Side-chain changes in an antibody Fv against a Vibrio acetyltransferase

The target was an acetyltransferase from Vibrio, or possibly one domain of it: MTNFKHDEDQGRYQVEVAPNQWAHLDYSAQGEVLAITHTFVPDELRGQGCGKVLMETVLKDMEASGKKVKPICSYAVVYLQRQTQWQHLLAN

The starting binder was an antibody Fv: VH: QVQLVQSGAEVKKPGASVKVSCKASGYTFWNAEINWVRQATGQGLEWMGWINLFSGGTGYAQKFQGRVTMTRNTSISTAYMELSSLRSEDTAVYYCARLDLGDLPLTLKYWGQGTTVTVSS VL: QSVLTQPPSVSAAPGQKVTISCSGSSSNIGLFGVSWYQQLPGTAPKLLIYDNNKRPSGIPDRFSGSKSGTSATLGITGLQTGDEADYYCGTFYQELGPAIVFGGGTKLTVL

The two are predicted to dock like this:
Amino acid sequence: MTNFKHDEDQGRYQVEVAPNQWAHLDYSAQGEVLAITHTFVPDELRGQGCGKVLMETVLKDMEASGKKVKPICSYAVVYLQRQTQWQHLLAN
Amino acid sequence: QVQLVQSGAEVKKPGASVKVSCKASGYTFWNAEINWVRQATGQGLEWMGWINLFSGGTGYAQKFQGRVTMTRNTSISTAYMELSSLRSEDTAVYYCARLDLGDLPLTLKYWGQGTTVTVSS
Amino acid sequence: QSVLTQPPSVSAAPGQKVTISCSGSSSNIGLFGVSWYQQLPGTAPKLLIYDNNKRPSGIPDRFSGSKSGTSATLGITGLQTGDEADYYCGTFYQELGPAIVFGGGTKLTVL
């Protein structure tokens, strides 16, 4: 079970990607479409797959909330293009 | 340590096909993407496409659409690149390189040793 | 013609500094992080710099990278004869969907 916090007012997910280590994802809301604008993983955690933990956690929550997704930041663009299991979330 | 070990050199005639393997070992438990890159003698690097080792999803460079097929065998952590209808200009060293979709930022971190494919009459 | 443009060659004496440029567009370097690869003669490319300016473990700090707009630069200080190699920039390219593209390569000669 991955710990996360969702601040809807600021459009930010914070995800505990390792013990006491947090990554975050920023978005802007355009109605029911969440445009992912920034992703961040602490530099000391590179090579540990923390980007996958971040994206899988956030996309699962966005899906459960009935949202559609628009990738803006470069990591999200590549991730969603490659990960076909999430492409049903892409906004038209 | 992550290693990518490729199959040995191949000599092929025009019109034939070649299938190169790339075995990933070490810590490869991630949603790894194998990218294939070739290099003709004295030339630069040319990207051919990618395959996701987990899902089997692929994407090919437009130049190779219709001639390239990428597959994988997850039980032995091996990716394959098959290039058909070979021509002399396909003579090159073929590299596999690993991109970890779970590792932000994205880059081609690990490279295989290369496989020389010679296409000659 | 490469989508990413590099000078074909550069040279400098041992101990000196060189820079290698990589010129692209808003659809590649302008959007995506730039990696630099070193290819010693007869070997596979080796990652030297990623995300514009970050070094993988084991790469000495005399190798540096930067990006400005649609251009990137690799810097090498304290040149050694063992630095003679081909150097490639690489990044993603959005125009036909995210693909990986490389520059044409730069041959570094240490005189």

None of these binders was made or assayed, and their structures and binding effects are all predictions. Binder residues carry H: or L: for the heavy or light chain and are numbered sequentially along each chain. Target residues have no prefix.

In the starting model, much of the site lay on the target helix bearing Ser74, Tyr75, Val78, Gln81 and Arg82. L:Phe32, L:Phe92 and H:Leu106 gathered around Val78, while Arg82 rested against H:Trp50 and formed a salt bridge with H:Glu33. CDR-H3 also reached the strand residues Thr39 and Val41, the loop holding Arg46 and Gly47, and the backbone of Gly51 in the helix that follows. Each trial was made on the best design so far, the incumbent, and compared with it.

The first trial changed H:Trp50 to Arg in CDR-H2, and predicted affinity fell sharply. The indole had offered a broad surface to Arg82. The variant could not be placed reliably on the target, but swapping that surface for a positive charge beside another arginine is a plausible cause.

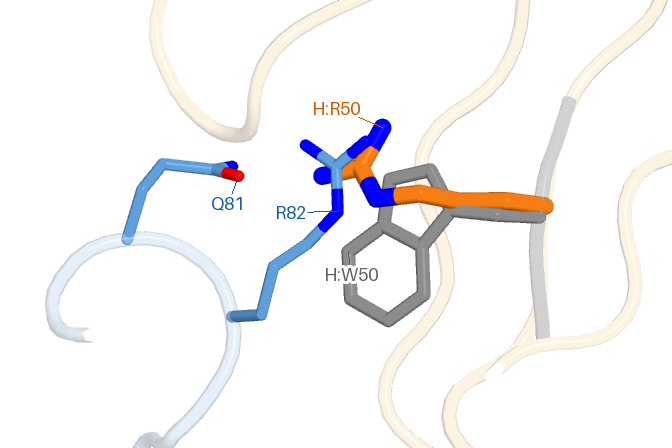
H:Trp50 to Arg, laid onto the earlier design's pose, with the old side chain in gray, the new one in orange, and target Gln81 and Arg82 in blue. Here and below, any dashes link polar atoms that lie close in one sampled model; the text goes by what most predictions agree on, which may be fewer bonds.

Changing H:Leu101 to Phe and H:Leu106 to Trp together in CDR-H3 brought a large decrease in predicted affinity. H:Leu101 had lain against Arg82 and hydrogen-bonded to Tyr75 through its backbone, and H:Leu106 had covered Tyr75 and Val78. The larger rings may not have fitted, though no trustworthy pose emerged and neither change was tried alone.

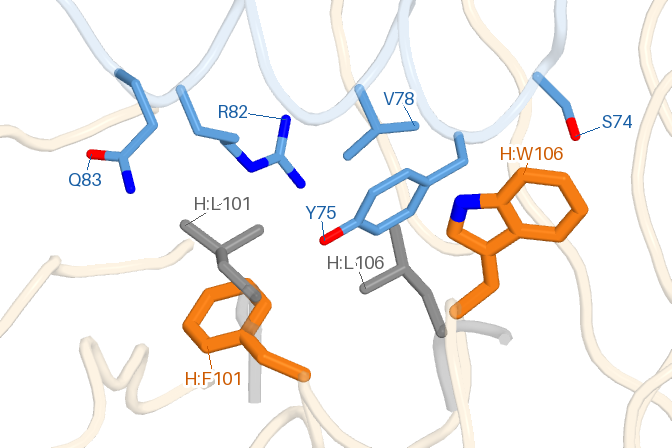
H:Leu101 to Phe and H:Leu106 to Trp, laid onto the earlier design's pose, with target Ser74, Tyr75, Val78, Arg82 and Gln83.

With L:Pro98 to Leu in CDR-L3, predicted affinity rose, and the variant became the incumbent. Proline had touched Gln81 and made a backbone hydrogen bond to Arg82. Leucine lacked that bond in this model but extended across Val77 and Val78 as well as Gln81. Covering more of the helix's hydrophobic face probably outweighed both the lost bond and a new approach of H:Lys109 to the like-charged Arg46.

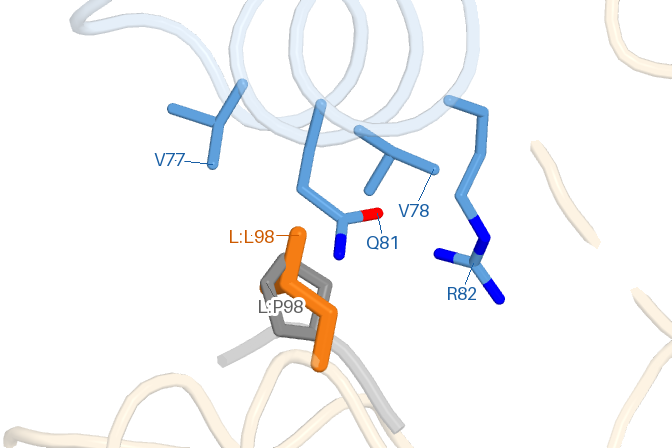
L:Pro98 to Leu, with target Val77, Val78, Gln81 and Arg82.

The next trial paired H:Asn31 to Thr in CDR-H1 with H:Asp103 to Tyr in CDR-H3. Predicted affinity fell steeply. The asparagine had only grazed Lys52 and Gln83, and threonine found no lasting contact. The aspartate had formed a salt bridge with Arg46 and a hydrogen bond to the Gly47 backbone, whereas tyrosine merely leaned on Gly47. Neighboring backbone hydrogen bonds also disappeared, from H:Gly102 to Cys50 and from H:Leu104 and H:Pro105 to Arg46. This suggests that the aspartate helped seat the loop, although its effect was not isolated.

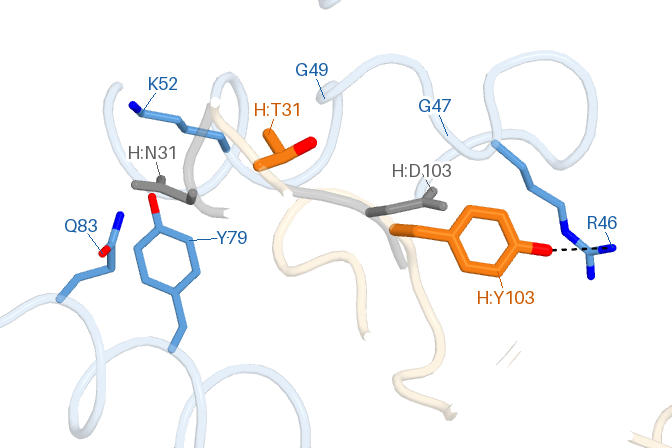
H:Asp103 to Tyr and H:Asn31 to Thr, with target Arg46, Gly47, Gly49, Lys52, Tyr79 and Gln83.

L:Phe32 to Ile, in CDR-L1, greatly decreased predicted affinity. The phenyl ring had sat against Ser74 and Val77 in the incumbent. The variant's binding geometry was too uncertain to read, but a shorter, beta-branched side chain may have been unable to fill the ring's place despite being hydrophobic.

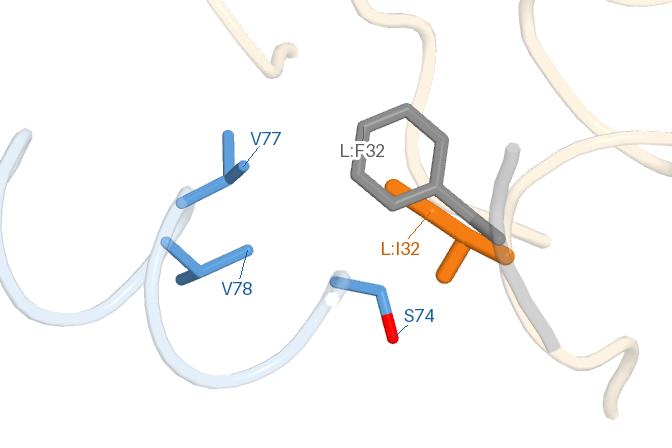
L:Phe32 to Ile, with target Ser74, Val77 and Val78.

When H:Asp103 to Ile was combined with L:Leu98 to Asn, predicted affinity fell a long way. Isoleucine could not reproduce the aspartate's polar bonds to Arg46 and Gly47, and asparagine put an amide where leucine had covered Val77 and Val78. Either could have been costly, and there was no dependable model of the complex to help distinguish them.

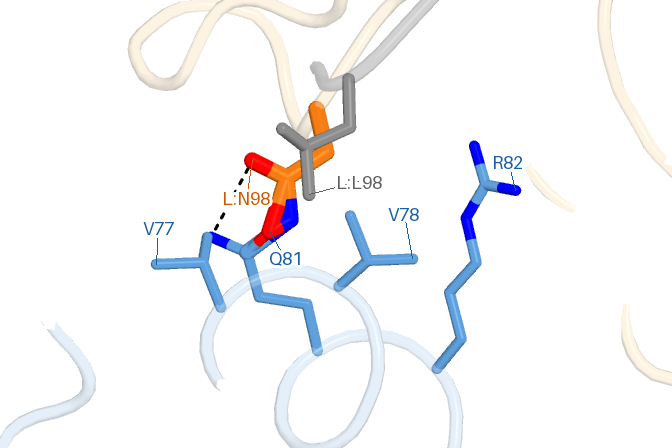
L:Leu98 to Asn, with target Val77, Val78, Gln81 and Arg82.

H:Phe54 to Glu, in CDR-H2, increased predicted affinity and was carried forward. Phenylalanine had made no consistent contact with the target, while glutamate formed a salt bridge with Lys52, the likely source of the gain. Around Arg46, the backbone hydrogen bond from H:Pro105 was lost, and L:Lys54 replaced H:Lys109 as the nearby positive charge.

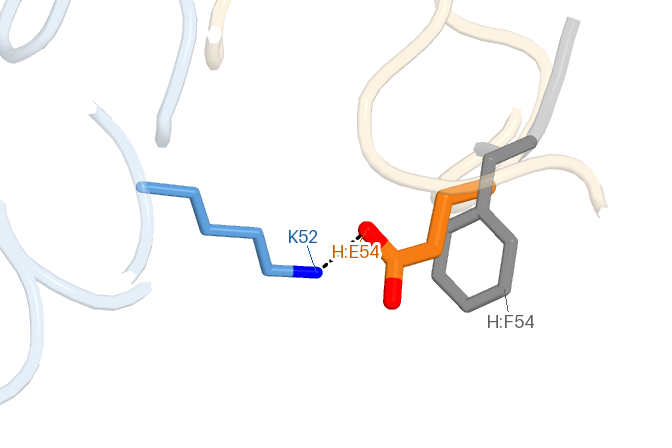
H:Phe54 to Glu, with target Lys52.

H:Asn52 to Lys in CDR-H2 came together with H:Asp103 to Trp, and predicted affinity decreased sharply. In the incumbent, the asparagine had hydrogen-bonded to Gln83 and the aspartate to the Gly47 backbone. The variant settled into no convincing pose. Besides replacing those partners, the pair made the binder more positive opposite a site bearing Arg46, Lys52 and Arg82, which may have added to the cost.

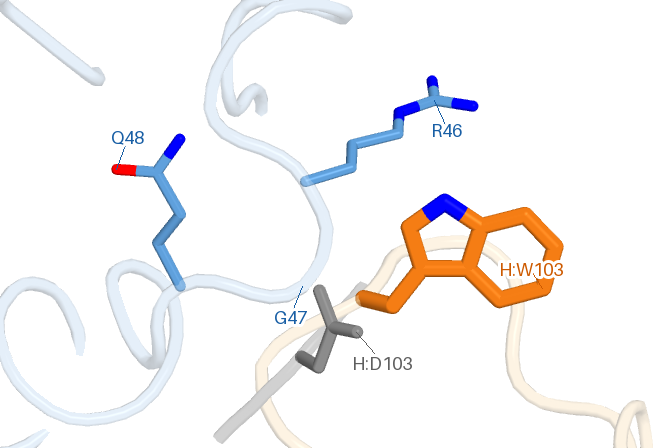
H:Asp103 to Trp, with target Arg46, Gly47 and Gln48.

After H:Gly102 to Ala in CDR-H3, predicted affinity fell. Glycine had bonded main chain to main chain with Cys50 and Gly51, at the start of a target helix. Alanine pressed against Gly49 and Lys52, and its backbone partners became Gly51 and Lys52. Next door, H:Asp103 moved its hydrogen bonding from the backbone of Gly47 to that of Gln48 and Gly49. Even a methyl group seemed enough to push the loop into a less favorable register.

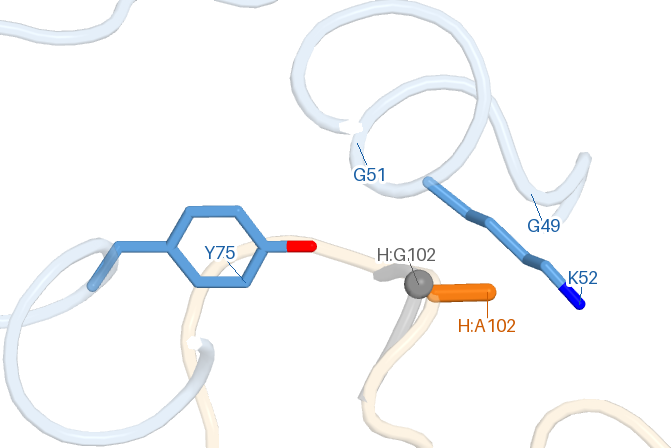
H:Gly102 to Ala, with target Gly49, Gly51, Lys52 and Tyr75.

H:Gly102 to Ser also decreased predicted affinity. Like alanine, serine met Gly49 and Lys52 and exchanged the Cys50 backbone bond for one to Lys52. This time H:Asp103 kept its contacts, suggesting that the difficulty lay in having a side chain at H:102 at all.

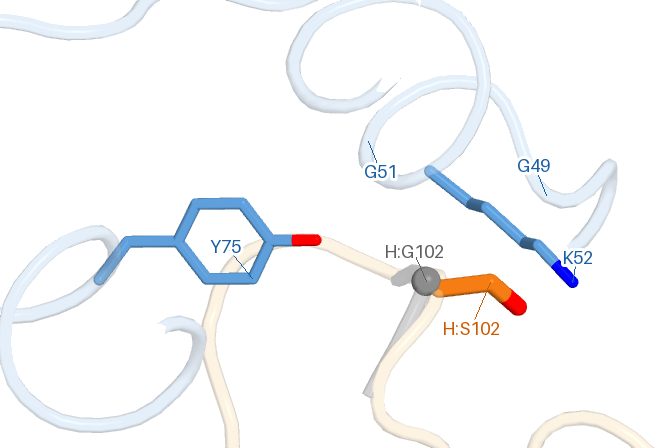
H:Gly102 to Ser, with target Gly49, Gly51, Lys52 and Tyr75.

Changing H:Asn52 to Tyr left predicted affinity about level, so the incumbent stayed. Tyrosine preserved a hydrogen bond to Gln83 and also rested against that residue, while H:Leu101 gained contact with Tyr79 and Gln83. There was evidently room for a ring, but the contacts do not explain why the extra packing brought no benefit.

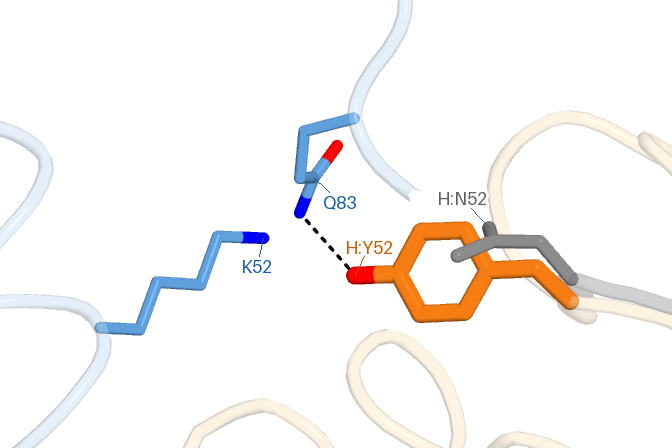
H:Asn52 to Tyr, with target Lys52 and Gln83.

H:Leu106 to Asn produced a large fall in predicted affinity. Leucine had nestled against Tyr75 and Val78, whereas asparagine only brushed them and Ser74. The backbone hydrogen bonds from H:Gly102 to Cys50 and from L:Gly97 to Gln81 went too. Since the side chains are broadly similar in shape, the loss of hydrophobic packing probably loosened the surrounding interface.

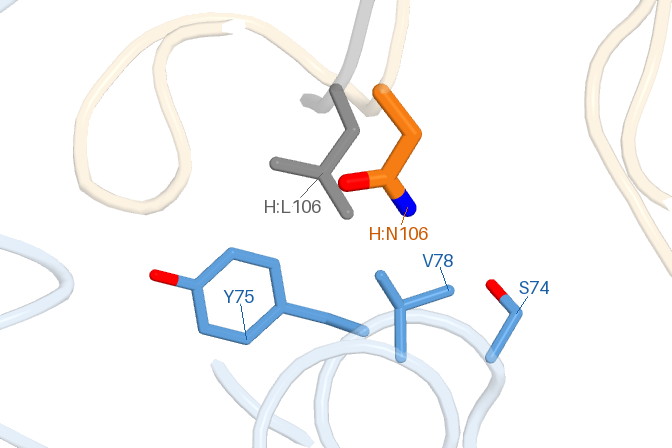
H:Leu106 to Asn, with target Ser74, Tyr75 and Val78.

The following trial joined L:Leu31 to Tyr in CDR-L1 with L:Tyr93 to Asp in CDR-L3. Predicted affinity rose, and both changes entered the incumbent. Where leucine had scarcely reached Ser74, tyrosine lay across Ser74 and Val77 and hydrogen-bonded to the Ile72 backbone. Elsewhere, H:Leu101 met Gln83 and L:Lys54 formed a salt bridge with Asp43, while L:Phe32 gave up Val77. Position L:93 had no persistent target contact before or after. The new tyrosine is therefore the more visible explanation, but an indirect contribution from the aspartate cannot be excluded.

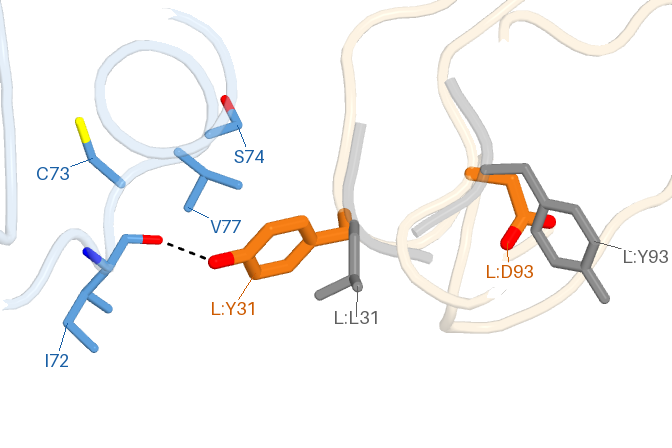
L:Leu31 to Tyr and L:Tyr93 to Asp, with target Ile72, Cys73, Ser74 and Val77.

With H:Asn31 to Tyr, predicted affinity was essentially unchanged, and the change was not kept. Asparagine by now rested against Lys52, and tyrosine held that contact while adding Gly49. The added contact was perhaps too superficial to matter.

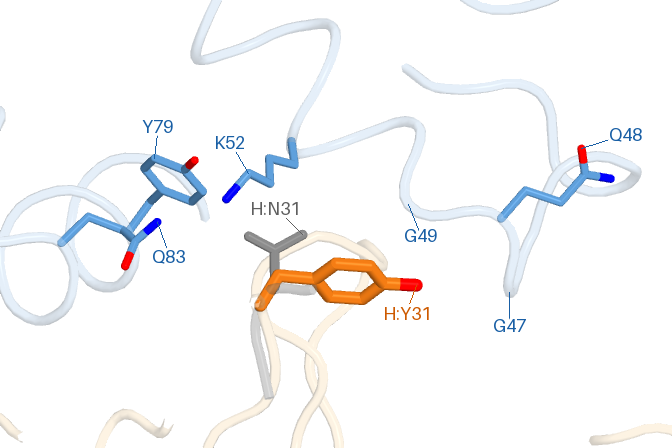
H:Asn31 to Tyr, with target Gly47, Gln48, Gly49, Lys52, Tyr79 and Gln83.

L:Phe32 to Trp, together with L:Lys54 to Gly in CDR-L2, decreased predicted affinity. Tryptophan retained Ser74 and Val78 and reached Val77, but L:Tyr31 lost Val77, as though the rings competed for it. Glycine removed the salt bridge to Asp43. The framework residue L:Tyr50 also lost its hydrogen bond to Arg46, and H:Asp103 shifted its packing from Arg46 to Gly47. Crowding, the lost polar contacts, or both could account for the result.

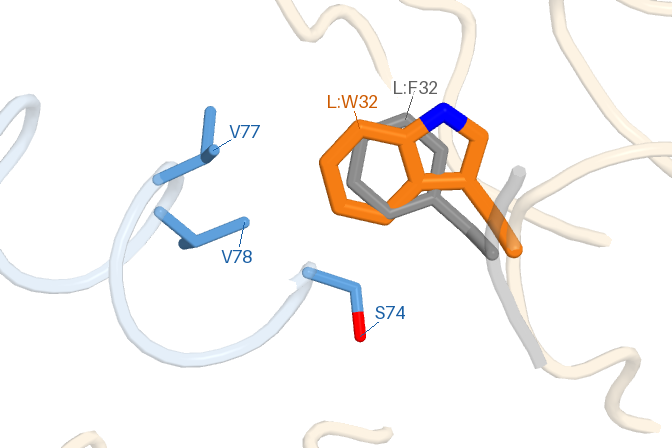
L:Phe32 to Trp, with target Ser74, Val77 and Val78.

On changing H:Gly102 to Thr, predicted affinity fell. Threonine contacted Gly49 and Lys52 and kept the backbone bond to Gly51, but lost the one to Cys50, as alanine and serine had. H:Asn52 also lost a hydrogen bond to the Arg82 backbone, and H:Leu101 drew away from Gln83. Again, a side chain appeared to obstruct the close approach that glycine allowed.

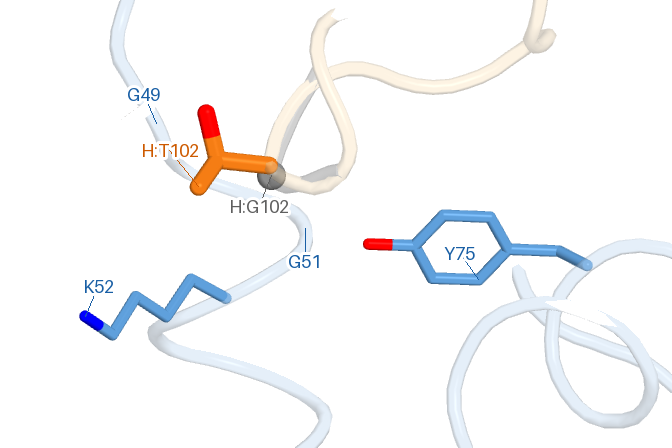
H:Gly102 to Thr, with target Gly49, Gly51, Lys52 and Tyr75.

Combining H:Gly102 to Arg with L:Tyr50 to Trp caused a steep decrease in predicted affinity. Arginine lay against Gly49 and the like-charged Lys52, with backbone bonds to Gly51 and Lys52 but no longer to Cys50. Tryptophan still touched Arg46 but lacked the tyrosine's hydrogen bond to it. H:Asp103 moved its packing from Arg46 to Gly47 and gained bonds to the Gln48 and Gly49 backbone. Both changes disturbed the same stretch of the target, and their shares in the loss could not be separated.

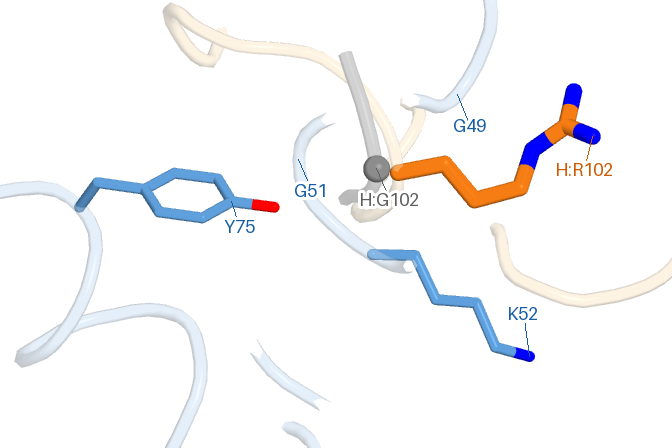
H:Gly102 to Arg, with target Gly49, Gly51, Lys52 and Tyr75.

The best design overall carried H:Phe54 to Glu, L:Leu31 to Tyr, L:Tyr93 to Asp and L:Pro98 to Leu. Its predicted affinity was far above that of the start, and its interface was modelled with confidence. The backbone hydrogen bonds from L:Leu98 to Arg82 and from H:Pro105 to Arg46, absent from some earlier models, were present in this one.

Its sequence was: VH: QVQLVQSGAEVKKPGASVKVSCKASGYTFWNAEINWVRQATGQGLEWMGWINLESGGTGYAQKFQGRVTMTRNTSISTAYMELSSLRSEDTAVYYCARLDLGDLPLTLKYWGQGTTVTVSS VL: QSVLTQPPSVSAAPGQKVTISCSGSSSNIGYFGVSWYQQLPGTAPKLLIYDNNKRPSGIPDRFSGSKSGTSATLGITGLQTGDEADYYCGTFDQELGLAIVFGGGTKLTVL

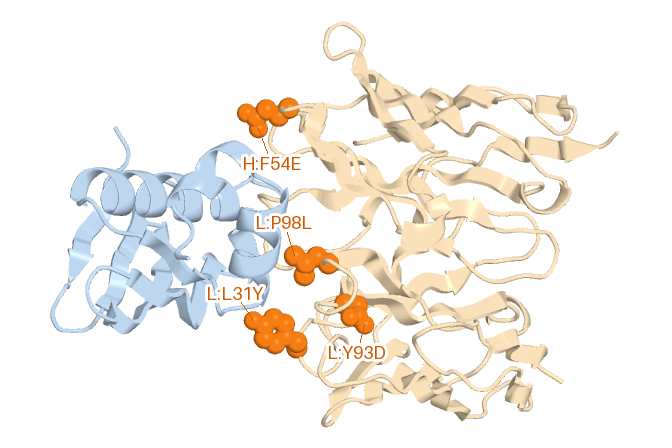
The whole final complex, with the target in pale blue, the binder in pale orange, and side chains that differ from the start as orange spheres.

For this target, the predictions favor well-fitted hydrophobic cover over Tyr75, Val77 and Val78. That means leucine at H:106 and L:98 and phenylalanine at L:32, alongside L:Phe92. Tyrosine at L:31 extends the cover and reaches the Ile72 backbone, although its gain was seen only together with L:Asp93. Farther along the helix, the favored models surround Arg82 with H:Trp50, H:Leu101 and the carboxylate of H:Glu33.

From Asp43 to Lys52, the predictions favor complementary charges and close backbone contact. Glycine at H:102 lets the main chain meet Cys50 and Gly51, and glutamate at H:54 pairs with Lys52. H:Asp103 and L:Tyr50 at Arg46, and L:Lys54 at Asp43, also look worth keeping, though each was replaced only in paired changes.

The predictions argue against a side chain at H:102, arginine in place of H:Trp50, a polar residue at H:106, and giving up the ring at L:32. Extra bulk alone is not expected to help: tyrosine at H:31 or H:52 touched more of the target without raising predicted affinity.